Client: The target is a cysteine desulfurase from Lactobacillaceae: MAYGQKAKLQGDTRTFELSPEIKRYSLRDVGFVESKGGKFTLERSLDPNSPYNQGFKFKMTVTSALDGFKMVTTTANGIKEVNVFKGNNAETHIEQLNYILKDLMDHNIIVEE

The starting antibody Fv, numbered sequentially along each chain, is: VH: QVQLQESGPGLVKPSETLSLTCTVSGFSVSSSSWHWVRQAPGKGLEWLGVIYIFGTTDYNTPFTSRLTISVDTSKNQFSLKLSSVTAADTAVYYCARRHTSILPHWGQGTLVTVSS VL: EIVLTQSPDFQSVTPKEKVTITCRASQSVENSLHWYQQKPDQSPKLLIKHVSKLESGIPSRFSGSGSGTDFTLTINSLEAEDAATYYCQQRYDEIATFGQGTKLEIK

Structure prediction before any mutation:
């Protein structure tokens, strides 16, 4: 998955863009971690009741210049991309994902197209 | 509903360390960034600094050498330490929760007097 | 550091008057300019965010305008409970700053 101006999660109908008002402090406010290369990464669980962090995760990375990003939903170990809109726990995953996406929009990090 | 309450000694001697705690209710201290603002008697508001979710901080320039902001997740609290105080540090100290660039939630404030 | 300079420092006002308070930034803060009201012995209360967006529960007689470096808070028909000190605040980068305040008193 490459950095881009737009992103769409596997199985989602919505497209998101980086907000033109994005700020480094907003990324820190929502829990992004800055790497040595200056990239910002957020990783959040989509299964808040799952023991030992065994559930699916949302991951988002923003470039150091704040001009590109990517987002993905994955297995717990982060290796495989998954479609969280399907399966027996989809309702729980979608609720958590929407909460995370709303938090990102409320902090002027992304906008919905 | 988020509630914030400052606590600590109301009187601190010059050259000592001012230490305050903000107790957070109705929200997890680990889920937001937290700010300290002060107001000297009869004066305006002065932003002191912020601590972010993972413990990094930004301090207003005059305070970078004297200010420490920290979080205690076990008590759902965050705190301020200001070293080497003088009478100029006499103020009402507010804790506040941030959302984006605004401060929508404030504590009640606590007066700290620096005097012999 | 971004300095915010408010005008006037103090104004004695009559109920029903239109009141205007200005805030000037030493450099552009784009739309990262907000207004707070502080009544005596109370914590500051957010009134207006991002220049012109009214915070929930704030009366419509309050409005804000401006951009870049020059901003205005307007109270279109002053009420007695609006006697307070008003502050602009910016956070264009990591360091927030406040204006020095404008005190409104009822004449």
């Amino acid at each position: 998955m490459a950095y881009g101006q737009k992103a769409k999660l596997q199985g989602d109908t919505r497209t998101f863009e980086l907000s033109p008002e994005i700020k480094r402090y907003s990324l820190r406010d929502v829990g992004f971690v800055e790497s040595k290369g200056g990239k910002f990464t957020l990783e959040r669980s989509l299964d808040p009741n799952s023991p030992y962090n065994q559930g699916f995760k949302f991951k988002m990375t923003v470039t150091s210049a704040l001009d590109g990003f990517k987002m993905v939903t994955t297995t717990a170990n982060g290796i495989k991309e998954v479609n969280v809109f399907k399966g027996n726990n989809a309702e729980t995953h979608i609720e958590q994902l929407n909460y995370i996406l709303k938090d990102l929009m409320d902090h002027n990090i992304i906008v919905e197209e | 509903q988020v509630q914030l309450q400052e606590s600590g000694p109301g009187l601190v001697k010059p050259s000592e360390t001012l230490s305050l705690t903000c107790t957070v209710s109705g929200f997890s201290v680990s889920s937001s960034s937290w700010h300290w603002v002060r107001q000297a008697p009869g004066k305006g508001l002065e932003w002191l600094g912020v601590i972010y979710i993972f413990g990094t901080t930004d301090y207003n320039t005059p305070f970078t050498s004297r200010l420490t902001i920290s979080v205690d997740t076990s008590k759902n609290q965050f705190s301020l330490k200001l070293s080497s105080v003088t009478a100029a540090d006499t103020a009402v100290y507010y804790c506040a929760r941030r959302h984006t660039s605004i401060l929508p939630h404030w504590g009640q404030g606590t007066l700290v007097t620096v005097s012999s | 550091e971004i300095v915010l300079t408010q005008s006037p420092d103090f104004q004695s006002v009559t109920p029903k008057e239109k009141v205007t308070i200005t805030c000037r930034a030493s450099q552009s803060v784009e739309n990262s300019l907000h207004w707070y009201q502080q009544k005596p012995d109370q914590s500051p209360k957010l009134l207006i965010k991002h220049v012109s967006k009214l915070e929930s529960g704030i009366p419509s007689r309050f409005s804000g305008s401006g951009s870049g470096t020059d901003f205005t808070l307007t109270i279109n028909s002053l009420e007695a409970e609006d006697a307070a000190t008003y502050y602009c605040q910016q956070r264009y980068d990591e360091i927030a700053t406040f204006g020095q305040g404008t005190k409104l008193e009822i004449k």

Consultant: Nothing here is measured; all structures and effects on binding are a model's predictions.

Client: Light-chain Ser32, in CDR-L1, has no consistent target contact. Is the S32F mutant going to bind worse?

Consultant: No, better, by prediction. The ring lies against target Glu21 and Lys23, probably covering side-chain carbons that serine cannot reach. Heavy-chain His99 gains a hydrogen bond to target Asp106's backbone, and heavy-chain Ser101 replaces Arg98 against target Tyr25. This becomes the running best.

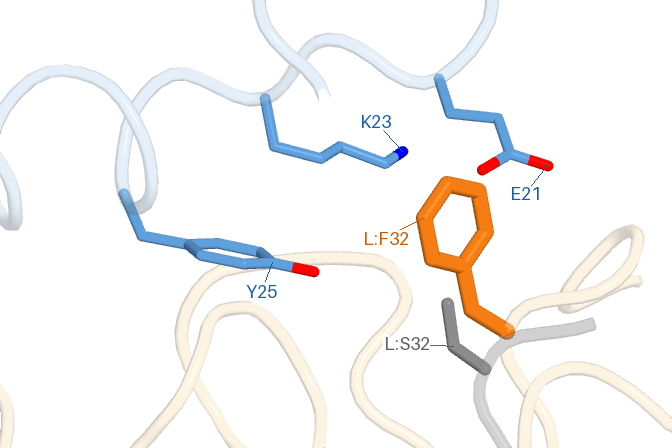
Light-chain S32F near target Glu21, Lys23 and Tyr25, with the old side chain gray, the new orange and target residues blue. Throughout, dashed lines are the polar contacts of just the one model drawn; a bond that most other predictions lack is treated as absent in the text.

Client: Is binding lost with light-chain F32E, replacing that ring against target Glu21 and Lys23?

Consultant: Yes, predicted binding declines sharply. No reliable pose emerges, so repulsion from target Glu21 is only a plausible explanation.

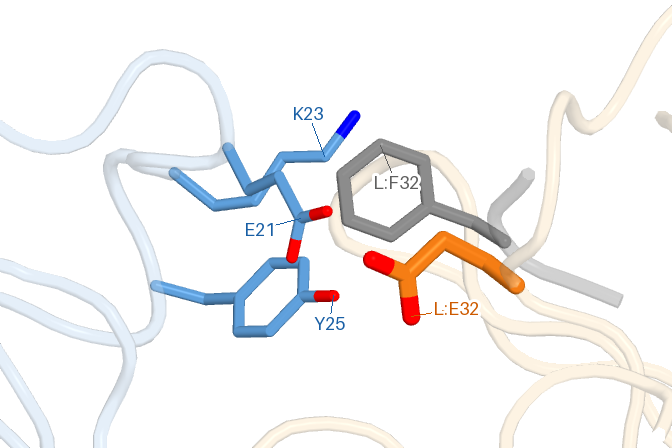
Light-chain F32E near target Glu21, Lys23 and Tyr25.

Client: Heavy-chain Ser33, in CDR-H1, hydrogen-bonds to target Asp29. Give a verdict on S33R: tighter, looser or the same?

Consultant: Far looser, the model predicts, and it cannot place the antibody with confidence. Despite its complementary charge, arginine may be too bulky here.

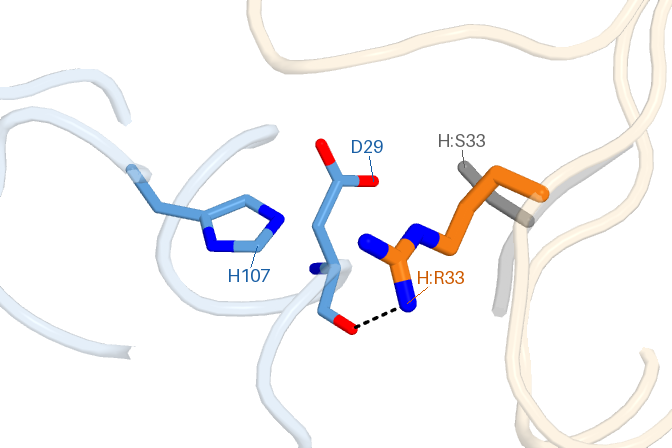
Heavy-chain S33R near target Asp29 and His107.

Client: Light-chain Tyr92, in CDR-L3, makes a backbone hydrogen bond to target Lys23. Will Y92N bind worse?

Consultant: No, about equally in the prediction. That bond persists, the asparagine side chain also bonds to Lys23, and light-chain Glu30 forms a salt bridge with it. Such polar contacts may barely repay the cost of displacing water. Tyrosine stays.

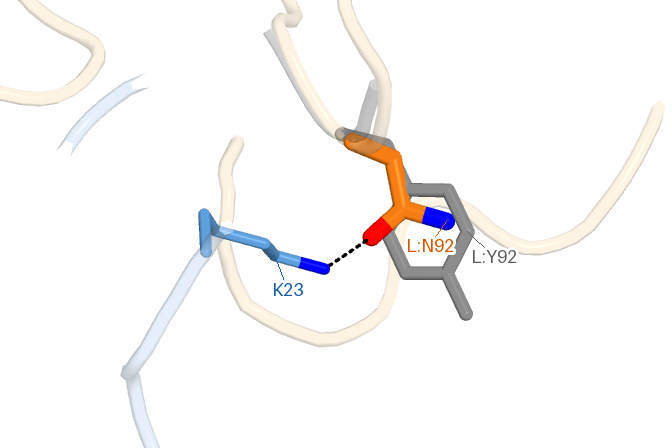
Light-chain Y92N beside target Lys23.

Client: Is binding lost with light-chain Y92F, at that same backbone contact with target Lys23?

Consultant: No, it's predicted to be preserved. The backbone bond remains, so the hydroxyl seems dispensable. The running best is unchanged.

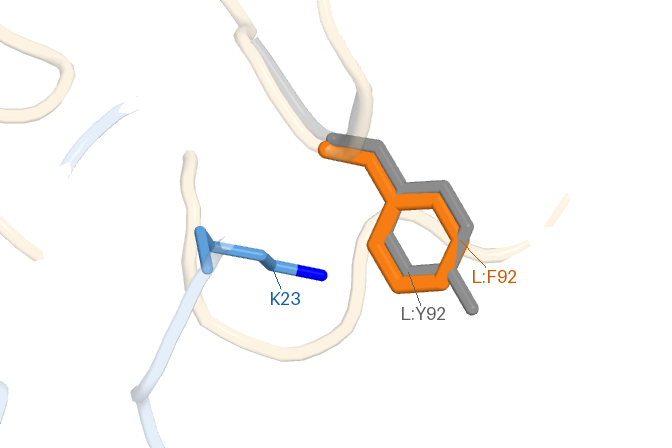
Light-chain Y92F beside target Lys23.

Client: Heavy-chain Phe54, in CDR-H2, rests on target Gly31 and Val33. Is F54K tighter, looser or the same?

Consultant: Much tighter, as modelled, and it becomes the running best. Lysine touches the same residues, so the contacts don't explain the gain. Perhaps its carbon chain keeps the packing while its charged tip suits the solvent.

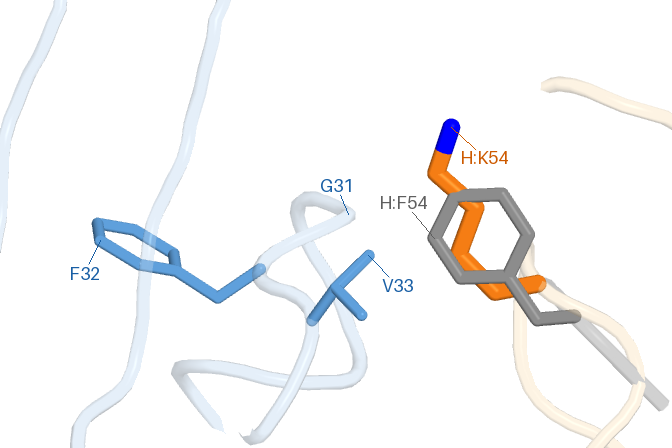
Heavy-chain F54K near target Gly31, Phe32 and Val33.

Client: Light-chain Glu94, in CDR-L3, forms a salt bridge with target Arg28. Is E94R going to bind worse?

Consultant: Yes, far worse by prediction. The new arginine only grazes target Tyr25. Reversing the charge removes the bridge, which probably accounts for the drop.

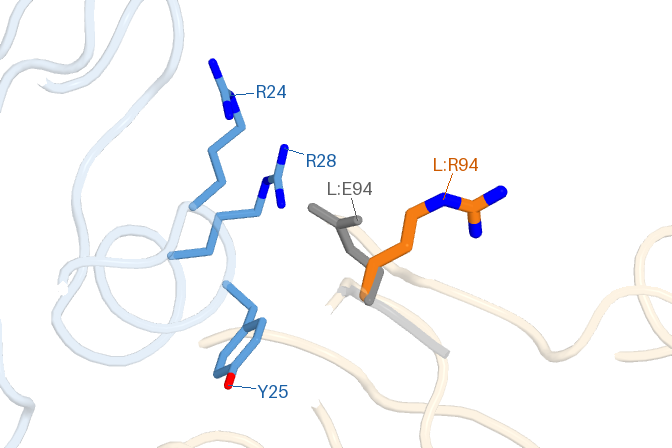
Light-chain E94R near target Arg24, Tyr25 and Arg28.

Client: Its neighbor, light-chain Asp93, just brushes target Tyr25. Is binding lost with D93N?

Consultant: No, computed binding is preserved. Asparagine is equally peripheral, suggesting that this charge matters little. Aspartate stays.

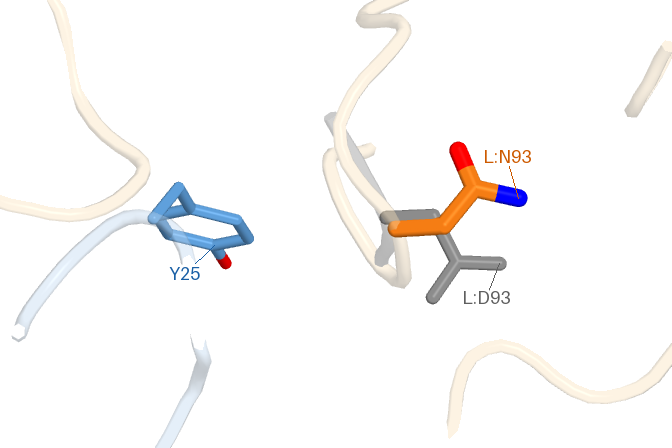
Light-chain D93N beside target Tyr25.

Client: Light-chain Arg91, in CDR-L3, lies against target Tyr25 and makes a backbone hydrogen bond to it. Your verdict on R91Y?

Consultant: About the same predicted binding, so arginine stays. Tyrosine keeps both interactions, and apparently either large side chain can supply the packing. Light-chain Glu94 gains contact with target Arg24, while heavy-chain Tyr52 loses target Asp29.

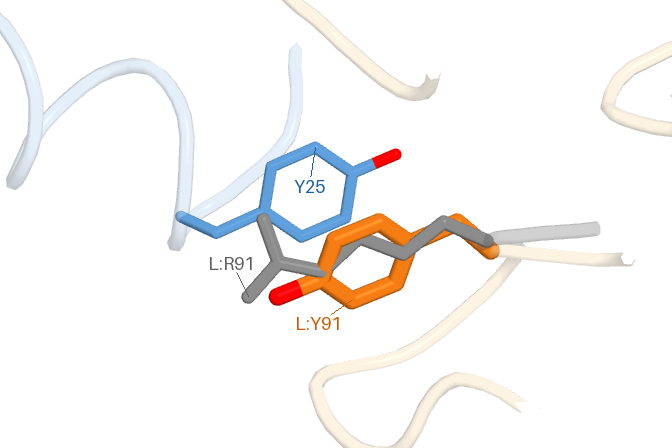
Light-chain R91Y beside target Tyr25.

Client: Heavy-chain Tyr52, in CDR-H2, sits against target Tyr25, Arg28 and Asp29. Will Y52H bind worse?

Consultant: Yes, much worse in the model. Histidine keeps target Arg28 and hydrogen-bonds to Asp29 but loses Tyr25, while light-chain Tyr92 settles against target Lys23. The larger ring's coverage of the helix seems worth more than these additions.

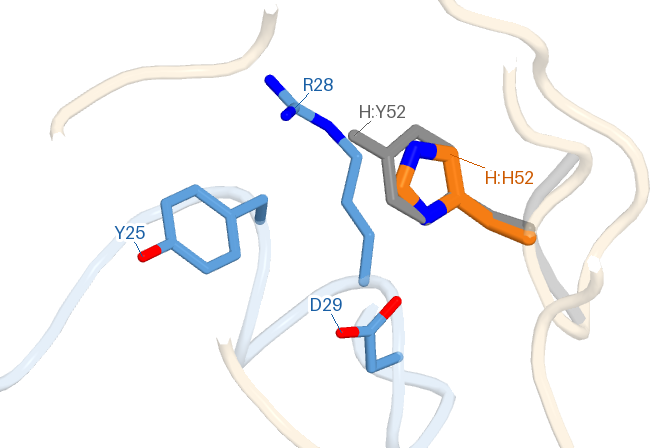
Heavy-chain Y52H near target Tyr25, Arg28 and Asp29.

Client: Light-chain Phe32 still covers target Glu21 and Lys23. Is binding lost with F32E now that heavy-chain Lys54 is present?

Consultant: Yes, predicted binding declines. This time there is a pose: glutamate touches target Lys23 but sits close to Glu21. Like-charge repulsion and the missing ring could explain both F32E results.

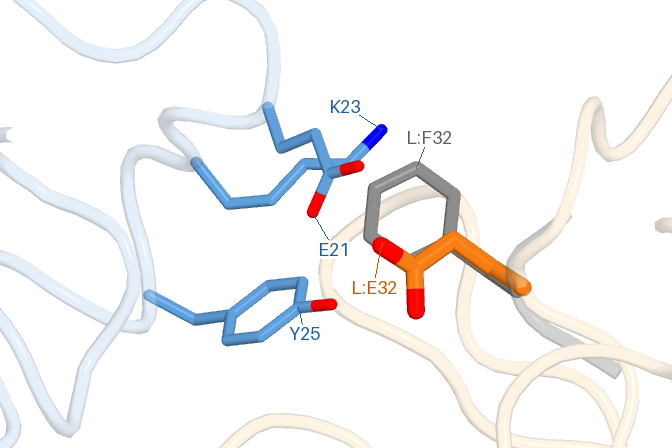
Light-chain F32E near target Glu21, Lys23 and Tyr25.

Client: Heavy-chain Ile53, in CDR-H2, contacts target Asp29 and Val30, while light-chain Asp93 skims target Tyr25. Is I53H/D93M tighter, looser or the same?

Consultant: Far looser, by prediction. Histidine shifts to target Gly31, and methionine hardly reaches target Lys23 and Tyr25. Lost isoleucine packing is a plausible cause, but the mutations aren't separated.

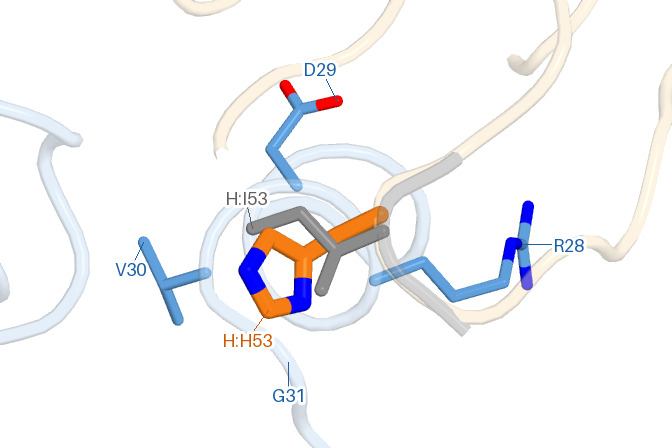
Heavy-chain I53H near target Arg28, Asp29, Val30 and Gly31.

Client: Heavy-chain Lys54 rests on target Gly31 and Val33, and light-chain Glu94 pairs with target Arg28. Is K54H/E94M going to bind worse?

Consultant: Yes, it's expected to bind far worse. Histidine keeps the packing and adds a hydrogen bond to target Gly31's backbone, but methionine finds no lasting contact. Losing the salt bridge would fit the E94R result, though either mutation may contribute.

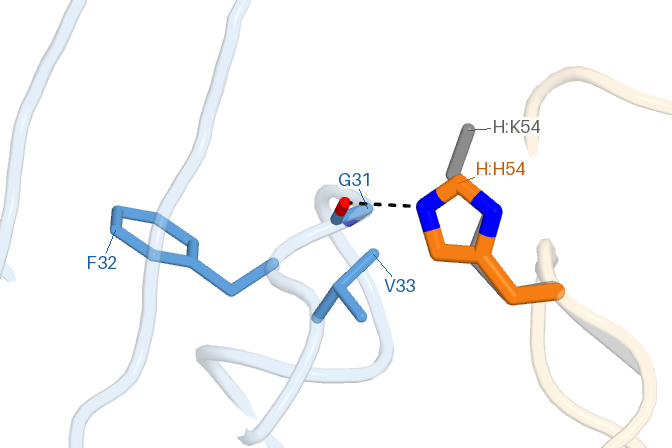
Heavy-chain K54H near target Gly31, Phe32 and Val33.

Client: Is binding lost with light-chain Y92Q, where tyrosine has its backbone bond to target Lys23?

Consultant: No, modelled binding holds about level. The bond survives, and light-chain Glu30 again bridges to target Lys23. A backbone interaction would explain why asparagine, phenylalanine and glutamine all serve. Tyrosine stays.

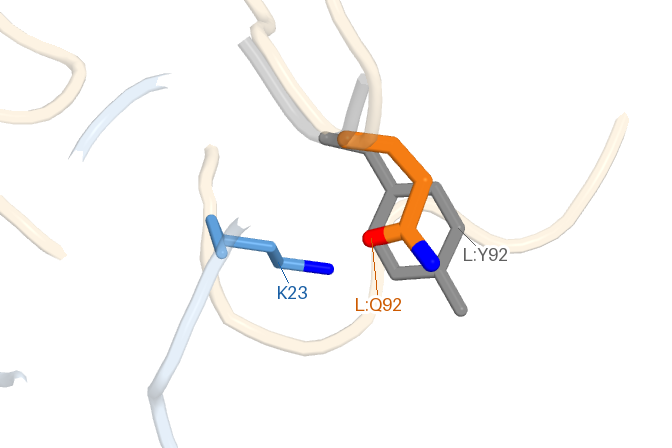
Light-chain Y92Q beside target Lys23.

Client: In CDR-H3, heavy-chain Arg98 forms a salt bridge with target Asp29, and both it and heavy-chain Ser101 touch target Tyr25. Your verdict on R98G/S101D?

Consultant: Tighter, the model predicts, making this the running best. Glycine scarcely meets target Asp29, while aspartate keeps the Tyr25 contact. Heavy-chain His99 gains a hydrogen bond to target His107, and heavy-chain Thr100 a backbone bond to target Asp29, which heavy-chain Tyr52 stops touching. The loop may settle in a way that outweighs the lost bridge, but neither mutation can be credited alone.

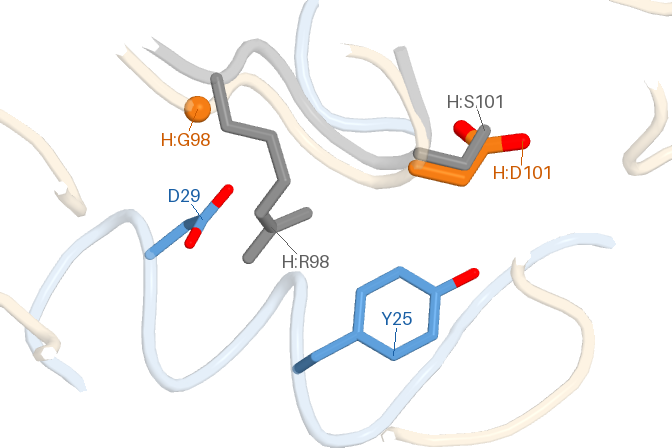
Heavy-chain R98G/S101D near target Tyr25 and Asp29.

Client: Besides that bond to target Asp29, heavy-chain Thr100 leans on target His107. Light-chain Arg91 has its packing and backbone bond with target Tyr25. Will T100H/R91E bind worse?

Consultant: Yes, far worse by prediction, with no trustworthy pose to explain it. Histidine might crowd the loop, or glutamate might cover target Tyr25 less well than arginine or tyrosine does.

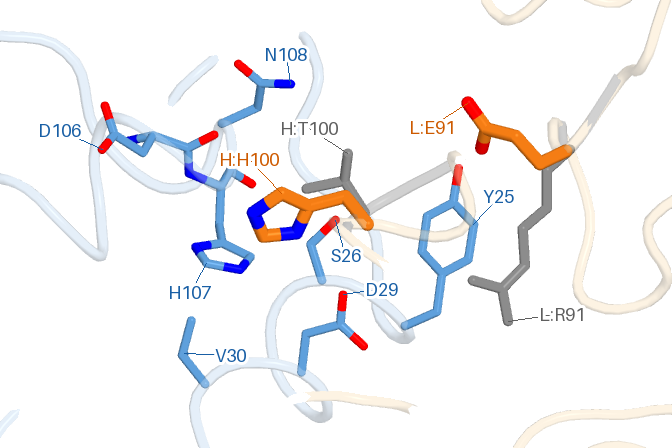
Heavy-chain T100H and light-chain R91E laid onto the earlier design's pose, near target Tyr25, Asp29, Asp106 and His107.

Client: Which design ranks highest overall?

Consultant: The one with light-chain S32F and heavy-chain F54K/R98G/S101D. It has a confidently modelled interface and is predicted to bind far better than the start: VH: QVQLQESGPGLVKPSETLSLTCTVSGFSVSSSSWHWVRQAPGKGLEWLGVIYIKGTTDYNTPFTSRLTISVDTSKNQFSLKLSSVTAADTAVYYCARGHTDILPHWGQGTLVTVSS VL: EIVLTQSPDFQSVTPKEKVTITCRASQSVENFLHWYQQKPDQSPKLLIKHVSKLESGIPSRFSGSGSGTDFTLTINSLEAEDAATYYCQQRYDEIATFGQGTKLEIK

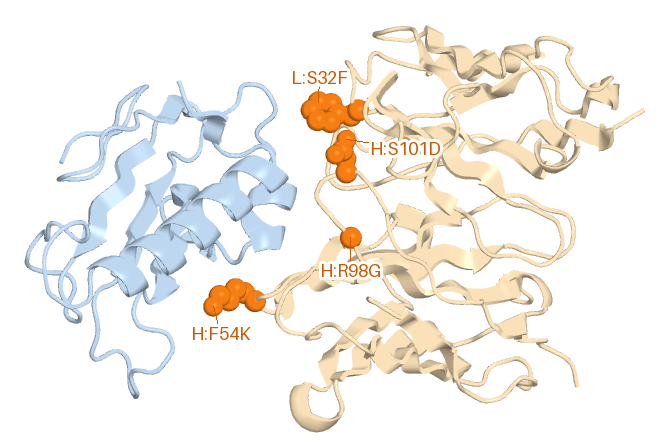
The whole final complex, with the target pale blue, the binder pale orange and side chains that differ from the start as orange spheres.

Client: What does this target want from a binder?

Consultant: The predictions favor a close fit around the target helix bearing Tyr25, Arg28 and Asp29. On the heavy chain, that means small, polar Ser33, aromatic Tyr52 and probably hydrophobic Ile53. On the light chain, it means acidic Glu94 opposite target Arg28, and arginine or tyrosine at 91 against target Tyr25.

Around that helix, they favor light-chain Phe32 over target Glu21 and Lys23, and lysine rather than phenylalanine at heavy-chain 54. Heavy-chain Gly98 and Asp101 are favored as a pair, with His99 and Thr100 between them reaching the target's Asp106 and His107 patch. Light-chain 92 tolerates varied side chains, and 93 accepts asparagine.

They disfavor glutamate at light-chain 32, arginine at light-chain 94 or heavy-chain 33, and histidine at heavy-chain 52. An added hydrogen bond is no assurance of better predicted binding, particularly when existing packing is lost along the way.